# Substitutions in a minibinder against a Listeriaceae Crp-type protein

The target is an HTH crp-type domain-containing protein from Listeriaceae, and the sequence used may be one domain of it. Its binding site is a largely helical surface with nonpolar side chains, polar and charged neighbours, and adjoining loops.

Target sequence: MDYLAINKLLIRDKTILQSIINSSDFQDDLLETIVVRKGDRIVQDKIQHIYIIEEGLIAKIFTHNKNIEKNICQAFLSETDVIWSNQFISDSKVSFEPLSTAVLKKIDANIFYNVLATHPFFTDVLLESLNRNEELAQLYAKQFQYELQDRILMLFEQLGTQISQQKFILPKGLDAHYIAAYCGVSRVSVNRVLRELKGINLLEKNNKGSLEFRKHKII

Starting minibinder, 67 residues: SPGYTDEEAVEKLKTMNEEERKEFLSKFKYDELINVFWYAQQNGYTQFLATIAFAAKAAQRREAAEQ

Predicted starting complex, target first:
Amino acid sequence: MDYLAINKLLIRDKTILQSIINSSDFQDDLLETIVVRKGDRIVQDKIQHIYIIEEGLIAKIFTHNKNIEKNICQAFLSETDVIWSNQFISDSKVSFEPLSTAVLKKIDANIFYNVLATHPFFTDVLLESLNRNEELAQLYAKQFQYELQDRILMLFEQLGTQISQQKFILPKGLDAHYIAAYCGVSRVSVNRVLRELKGINLLEKNNKGSLEFRKHKII
Amino acid sequence: SPGYTDEEAVEKLKTMNEEERKEFLSKFKYDELINVFWYAQQNGYTQFLATIAFAAKAAQRREAAEQ
Repeated sequence: MDYLAINKLLIRDKTILQSIINSSDFQDDLLETIVVRKGDRIVQDKIQHIYIIEEGLIAKIFTHNKNIEKNICQAFLSETDVIWSNQFISDSKVSFEPLSTAVLKKIDANIFYNVLATHPFFTDVLLESLNRNEELAQLYAKQFQYELQDRILMLFEQLGTQISQQKFILPKGLDAHYIAAYCGVSRVSVNRVLRELKGINLLEKNNKGSLEFRKHKII
Repeated sequence: SPGYTDEEAVEKLKTMNEEERKEFLSKFKYDELINVFWYAQQNGYTQFLATIAFAAKAAQRREAAEQ
């Protein structure tokens, strides 16, 4: 699977939900625009609100009550993704953590249902969201077929913004903590891989403080 | 409705295979299926969501054709 081609496809296309809420017929005052920052968390015991990501990257975190080092990042959510559920039946609680400043549209869940359920494409919105959740779950599960360095490189290709044939800019806030939580390893292991990548010039910090990733190794 | 609460509908789905689920849900109205979908999502029954959504899509098309 070419993760770069898939990432570009998912960024380019509008979702059915976006088409509905951006239409002139949609009642704009039902949506509250909120700005969330690194360090903020969205935790819901029960679905009371629906959040639509308009800008930024948000980690879906299964929190461990006693040890933050055992937190699991199952997915990274980006523009057009929807936060519908924040709870599992297990002991883990789910939270949503922005990697940097993000912009969300917020709507009361009951209002969302009552207003949007009459739309002729609402069931297609539901199916679109379920398909997206399945795609993210498959990416998470499939990473475990690879060694740690390859998993980190695959994640960088998934989340990076391509700026040239060989270079990507990584999102702000994608630090060893979130990488370790996604890969299911220690931060020490992640930092070792990051140091190795920097040592062979595949990873470097640019003059704006962002990390740049180069996919092509020197032959 | 076929006389089931949202909770009762989900409990029935647990006892069925996929063909039985499609047949069972085919008897529900669109608005009932959206309610069952919402209940299932709020309570973590994610394994049924796609089946309910497909049934809701079919019901929506069927009810639109009757108007």

The binder meets the site with its helices 3 and 4. All structures and binding effects described here are computed, and none has been measured. Each mutant is made from, and compared with, the reference: the best design so far, initially the starting one.

## 1. Y30→H

Binder Y30, in helix 3, rests against target A117 and T123 and hydrogen-bonds to the A117 backbone. Can a smaller ring take its place?

Prediction: The mutant scores about level with the reference and is not carried forward. H30 hydrogen-bonds to target T123. Binder W38 gains contact with target F112, while binder Q60 trades its bond to the target H119 backbone and its packing against P120 for a bond to the P120 backbone. The gains and losses may cancel.

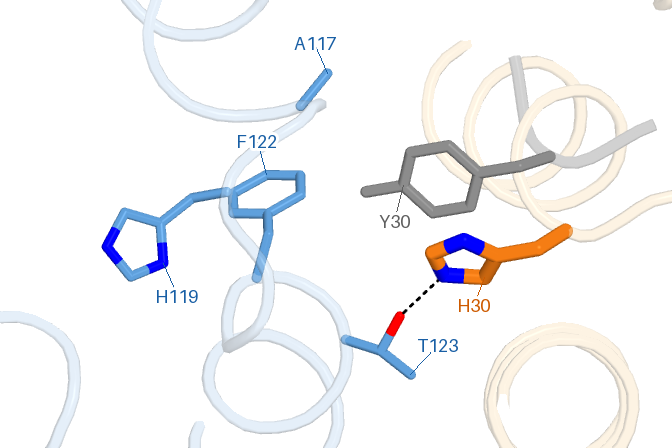
Y30→H, with the old side chain gray, the new one orange, and target A117, H119, F122 and T123 blue. Each close-up shows one of several predicted models, with close polar atoms joined by dashes; the text goes by what most predictions agree on, which may be fewer bonds.

## 2. Q41→F

In helix 3, binder Q41 lies against target W84. What happens when an aromatic ring faces this tryptophan?

Prediction: The predicted effect is strongly negative, so Q41 stays. The mutant cannot be placed reliably on the target. The rigid ring may fit poorly where a flexible, polar side chain sat.

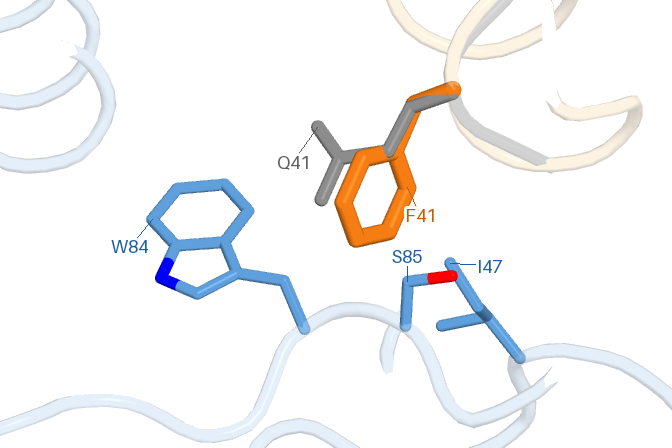
Q41→F overlaid on the reference pose, beside target I47, W84 and S85.

## 3. A50→V

Binder A50, in helix 4, only grazes target L127 and L130. How does a somewhat larger nonpolar residue fare?

Prediction: It scores far below the reference and is dropped. With no dependable model of the complex, the cause is uncertain. Valine branches close to the backbone, which may crowd its neighbours or weaken the helix.

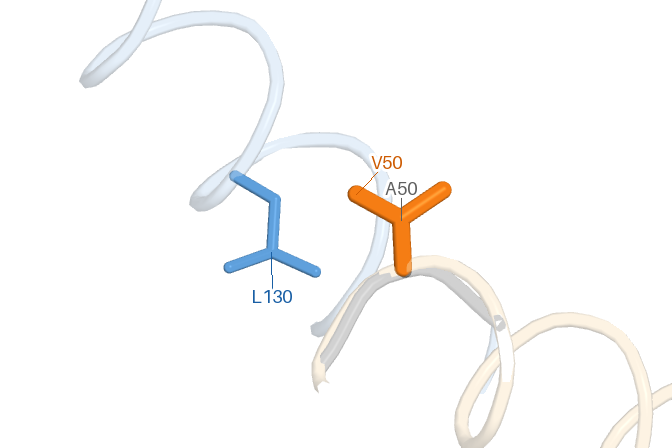
A50→V overlaid on the reference pose, near target L130.

## 4. A56→E

Binder A56, also in helix 4, makes marginal contact with target T123. What does a longer, acidic side chain do here?

Prediction: The mutant falls far below the reference, and A56 is retained. Its binding arrangement is unresolved, but there may be too little room for glutamate and the water around its charge.

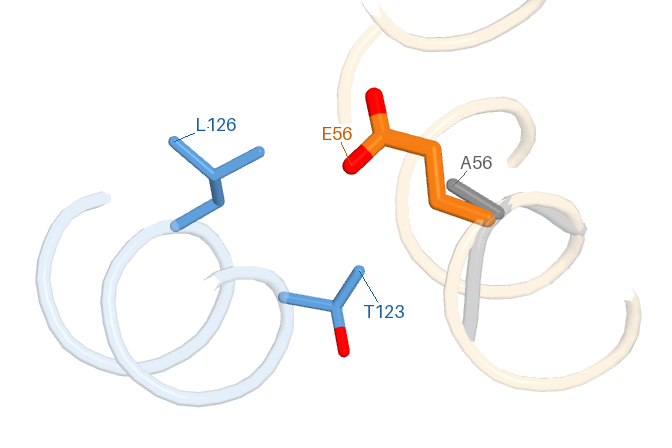
A56→E overlaid on the reference pose, with target T123 and L126.

## 5. Y30→E

Binder Y30 lies across target A117 and T123 and bonds to the A117 backbone. Can glutamate stand in?

Prediction: The predicted effect is large and negative, leaving the reference unchanged. No reliable complex emerges. Glutamate lacks tyrosine's broad surface, and its carboxylate cannot donate a hydrogen bond to a backbone carbonyl; either could matter.

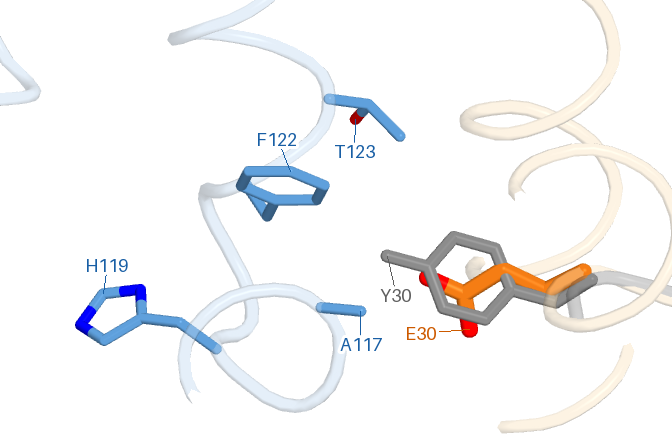
Y30→E overlaid on the reference pose, among target A117, H119, F122 and T123.

## 6. Y30→R

The same binder tyrosine, with its contacts to target A117 and T123, now gives way to a long, basic residue. What follows?

Prediction: There is essentially no change, and Y30 remains. R30 hydrogen-bonds to the backbones of target A117 and H119 and touches T118. Binder I34, W38 and Q41 gain contacts with target A117, F112 and N86, respectively, while binder Q60 loses those with target H119 and P120. Arginine's flat, hydrogen-donating tip plausibly does much of tyrosine's job.

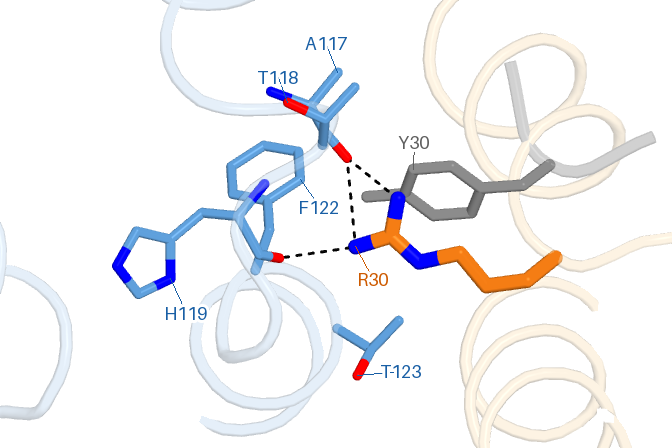
Y30→R with target A117, T118, H119, F122 and T123.

## 7. Y30→N

Asparagine can also donate a hydrogen bond. Can it replace binder Y30 against target A117 and T123?

Prediction: This mutant scores far below the reference and is set aside, with no trustworthy placement. Since histidine and arginine are tolerated, the position probably needs reach and a broad, flat surface as well as a donor.

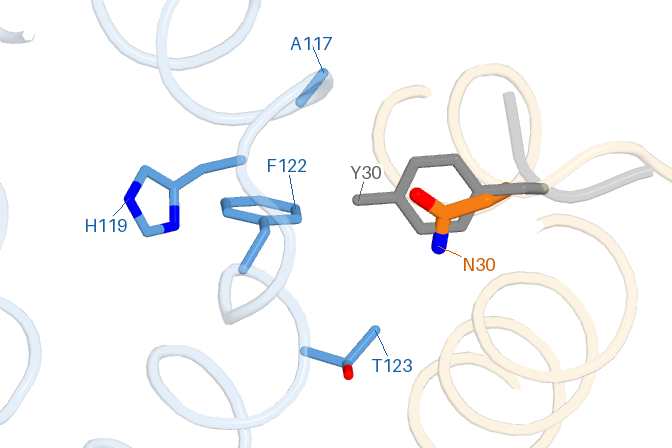
Y30→N beside target A117, H119, F122 and T123.

## 8. I34→A

Binder I34, in helix 3, nestles against the rings of target Y113 and F122. What is the effect of trimming it to helix-friendly alanine?

Prediction: The predicted effect is sharply negative, and I34 is kept. The mutant's position on the target is uncertain. A methyl group likely leaves a gap where isoleucine covered the aromatic surface.

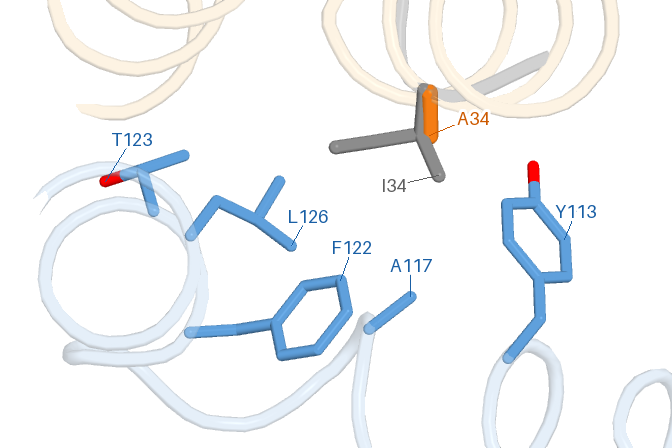
I34→A overlaid on the reference pose, with target Y113, A117, F122, T123 and L126.

## 9. A56→V

Binder A56 just brushes target T123. How does a modest, uncharged enlargement compare?

Prediction: Valine scores far below alanine and is not kept. The complex is not modelled convincingly. Charge cannot explain this result, so bulk is a possible problem shared with glutamate.

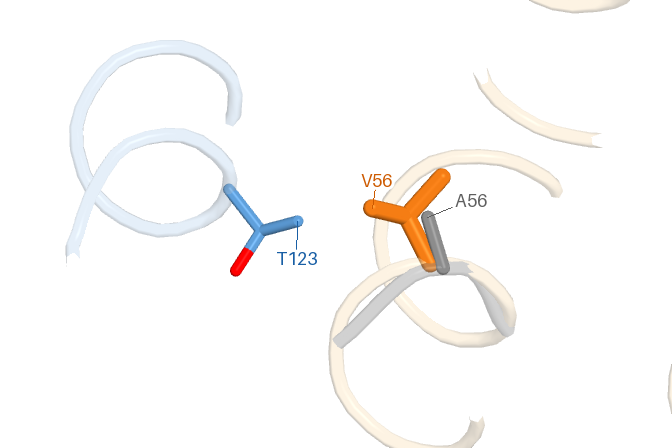
A56→V overlaid on the reference pose, next to target T123.

## 10. W38→P

Binder W38, in helix 3, sits against target I50 and A109. What does proline's compact ring do in its place?

Prediction: A large negative effect is predicted, so W38 stays. No clear bound arrangement appears. Proline removes the broad indole and tends to disrupt helices, and this mutant cannot separate those possible causes.

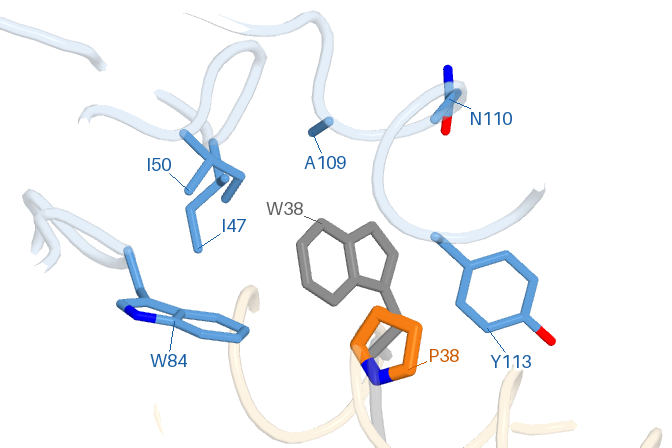
W38→P overlaid on the reference pose, with target I47, I50, W84, A109, N110 and Y113.

## 11. A56→L

Leucine suits helices better than valine does. How does it fare in place of binder A56, at the fringe of target T123?

Prediction: It scores far below the reference, cannot be positioned with confidence, and is discarded. A good helix former faring this poorly strengthens the inference that space is limited.

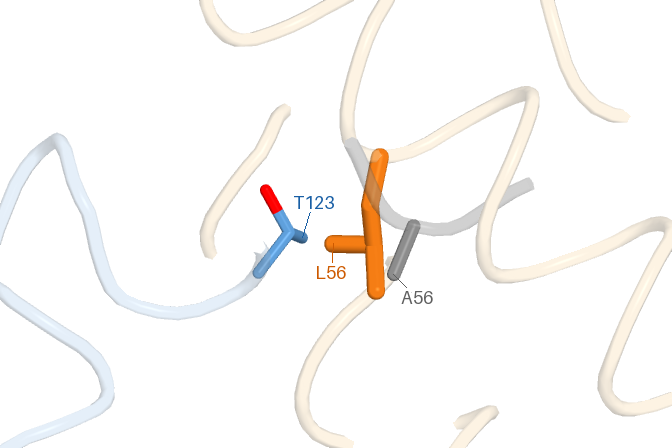
A56→L near target T123.

## 12. A56→G

Glycine removes the methyl group of binder A56, a residue that scarcely reaches target T123. Does that matter?

Prediction: The predicted effect is strongly negative, with no settled complex, and A56 remains. Glycine may loosen helix 4 or leave a cavity. Alanine seems to combine small size with helix support in a way none of the tested replacements does.

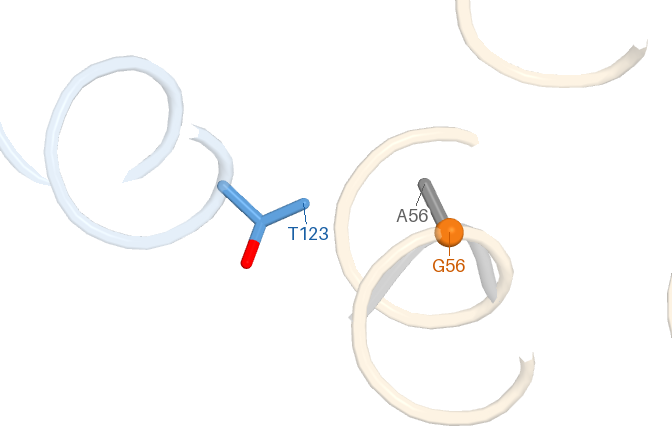
A56→G overlaid on the reference pose, beside target T123.

## 13. Q41→V

Binder Q41 leans on target W84. Is a compact hydrophobic residue a suitable partner for that ring?

Prediction: The mutant scores far below the reference, which keeps Q41. Its contacts cannot be assigned reliably. Valine and phenylalanine both lack glutamine's slender chain and polar tip, suggesting that hydrophobicity alone is insufficient here.

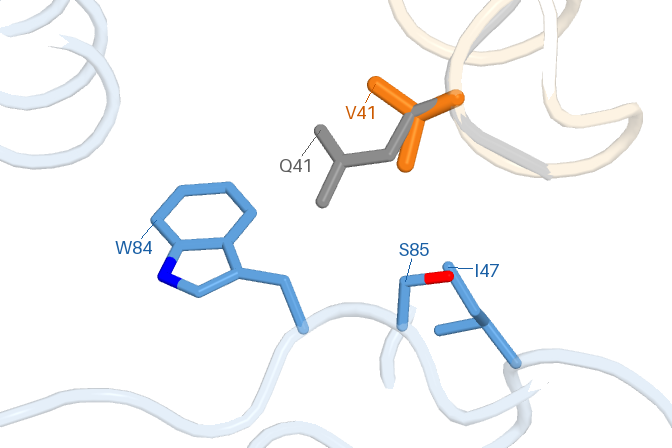
Q41→V overlaid on the reference pose, with target I47, W84 and S85.

## 14. L49→F

In helix 4, binder L49 meets target L130. What comes of giving this nonpolar contact a larger, aromatic surface?

Prediction: The result is far below the reference, so L49 is retained. The binding geometry is uncertain, but a flat ring may not fit the space that leucine occupies.

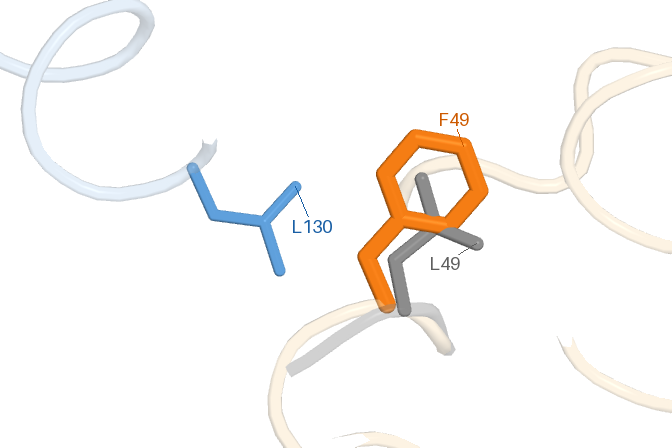
L49→F overlaid on the reference pose, next to target L130.

## 15. A50→R

Binder A50 has only glancing contact with target L127 and L130. How does a long, charged side chain fare there?

Prediction: The predicted effect is positive, and this mutant becomes the reference. R50 lies along target L130 and hydrogen-bonds to N131. Unlike valine, arginine is unbranched near the backbone, which probably lets its stem cover the leucine while its tip reaches a polar partner.

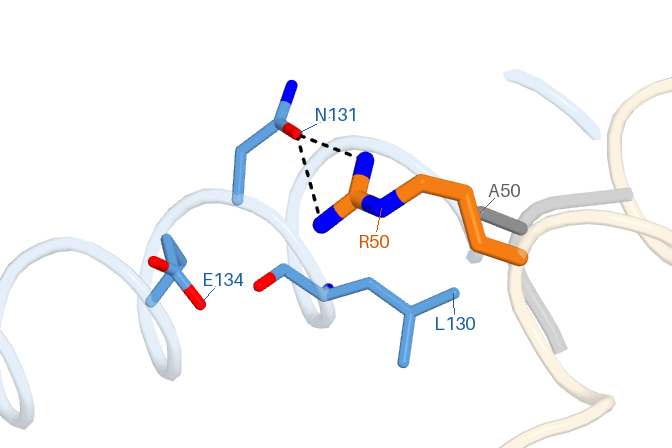
A50→R with target L130, N131 and E134.

## 16. D31→R

Binder D31, in helix 3, has no consistent contact with the target. With R50 in place, what does reversing the charge at position 31 do?

Prediction: The mutant scores above the reference and replaces it. R31 has no persistent target contact either, so contacts do not explain the gain. A longer-range electrostatic effect or arginine's greater helix preference could contribute.

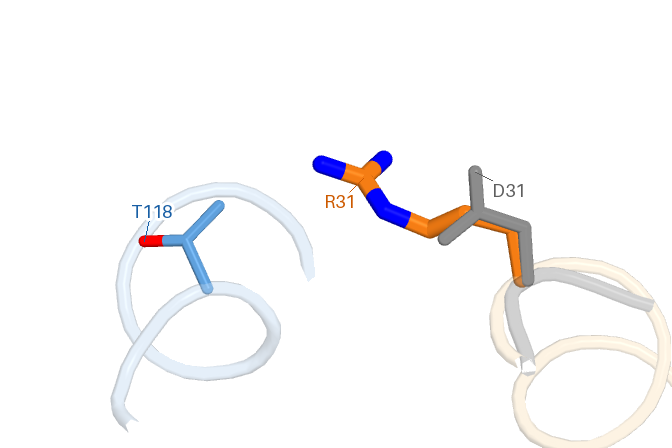
D31→R near target T118.

## 17. F54→E

Binder F54, in helix 4, presses against target L127. In the reference carrying R31 and R50, what happens when this ring becomes an acid?

Prediction: The predicted effect is positive, and the substitution is kept. E54 still touches target L127, while binder R50 loses a hydrogen bond it made to the target L130 backbone in the reference. These contacts do not account for the improvement. Glutamate's stem may supply enough packing while its charge suits the solvent or nearby basic binder residues.

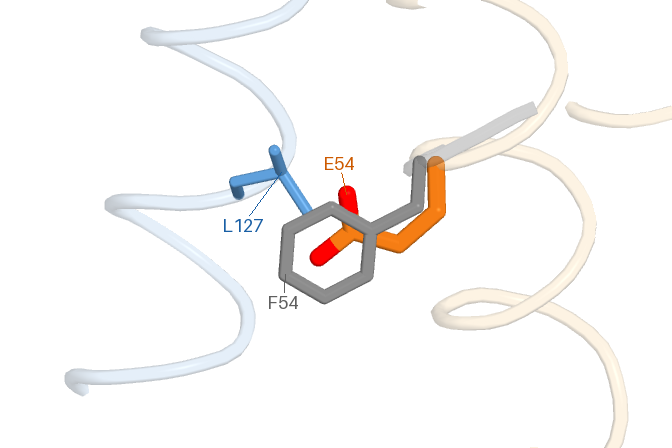
F54→E beside target L127.

## The resulting design

The best design overall carries D31→R/A50→R/F54→E and scores far above the start, with a confidently predicted interface.

Final sequence: SPGYTDEEAVEKLKTMNEEERKEFLSKFKYRELINVFWYAQQNGYTQFLRTIAEAAKAAQRREAAEQ

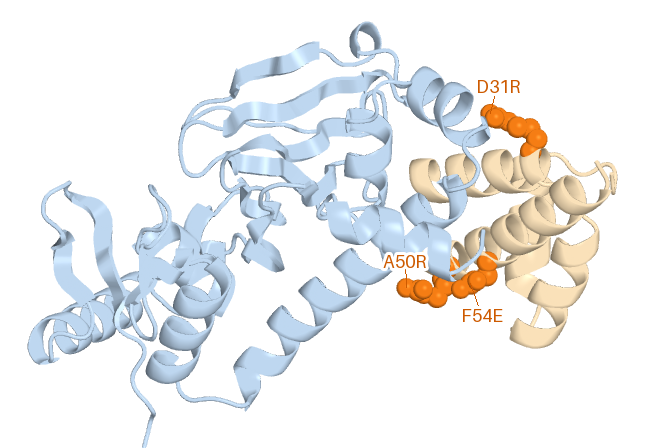
The whole final complex, with the target pale blue, the binder pale orange, and the side chains of D31→R/A50→R/F54→E as orange spheres.

## What this target wants from a binder

On binder helix 3, the predictions favor substantial nonpolar side chains against the target's aromatic patch. In the final model, I34 meets target F122, F37 (never varied) meets target Y113 and L126, and W38 meets target A109 and Y113. Hydrogen-bonding residues flank this core. Position 30 suits a broad donor near target A117 and T123, whether tyrosine, histidine or arginine. Position 41 favors glutamine, which touches target I47 and W84 and bonds to Y113. Arginine is preferred to aspartate at 31, and in the final model it bonds to target N114.

On binder helix 4, the predictions favor aliphatic surface against the target's leucines, with charged tips beyond it. L49 and the R50 stem cover target L130, while A53 and E54 cover target L127. The R50 tip bonds to target N131 and forms a salt bridge with E134. Further along, binder K57 and R61 pair with target D124, and binder Q60 bonds to target T123 and the H119 backbone, although no mutant tests these last positions.

The predictions argue against glutamate or asparagine at binder position 30, alanine at 34, proline at 38, phenylalanine or valine at 41, phenylalanine at 49 and valine at 50. They also favor leaving A56 alone: despite its slight contact with the target, every tested replacement, larger or smaller, scores far below it.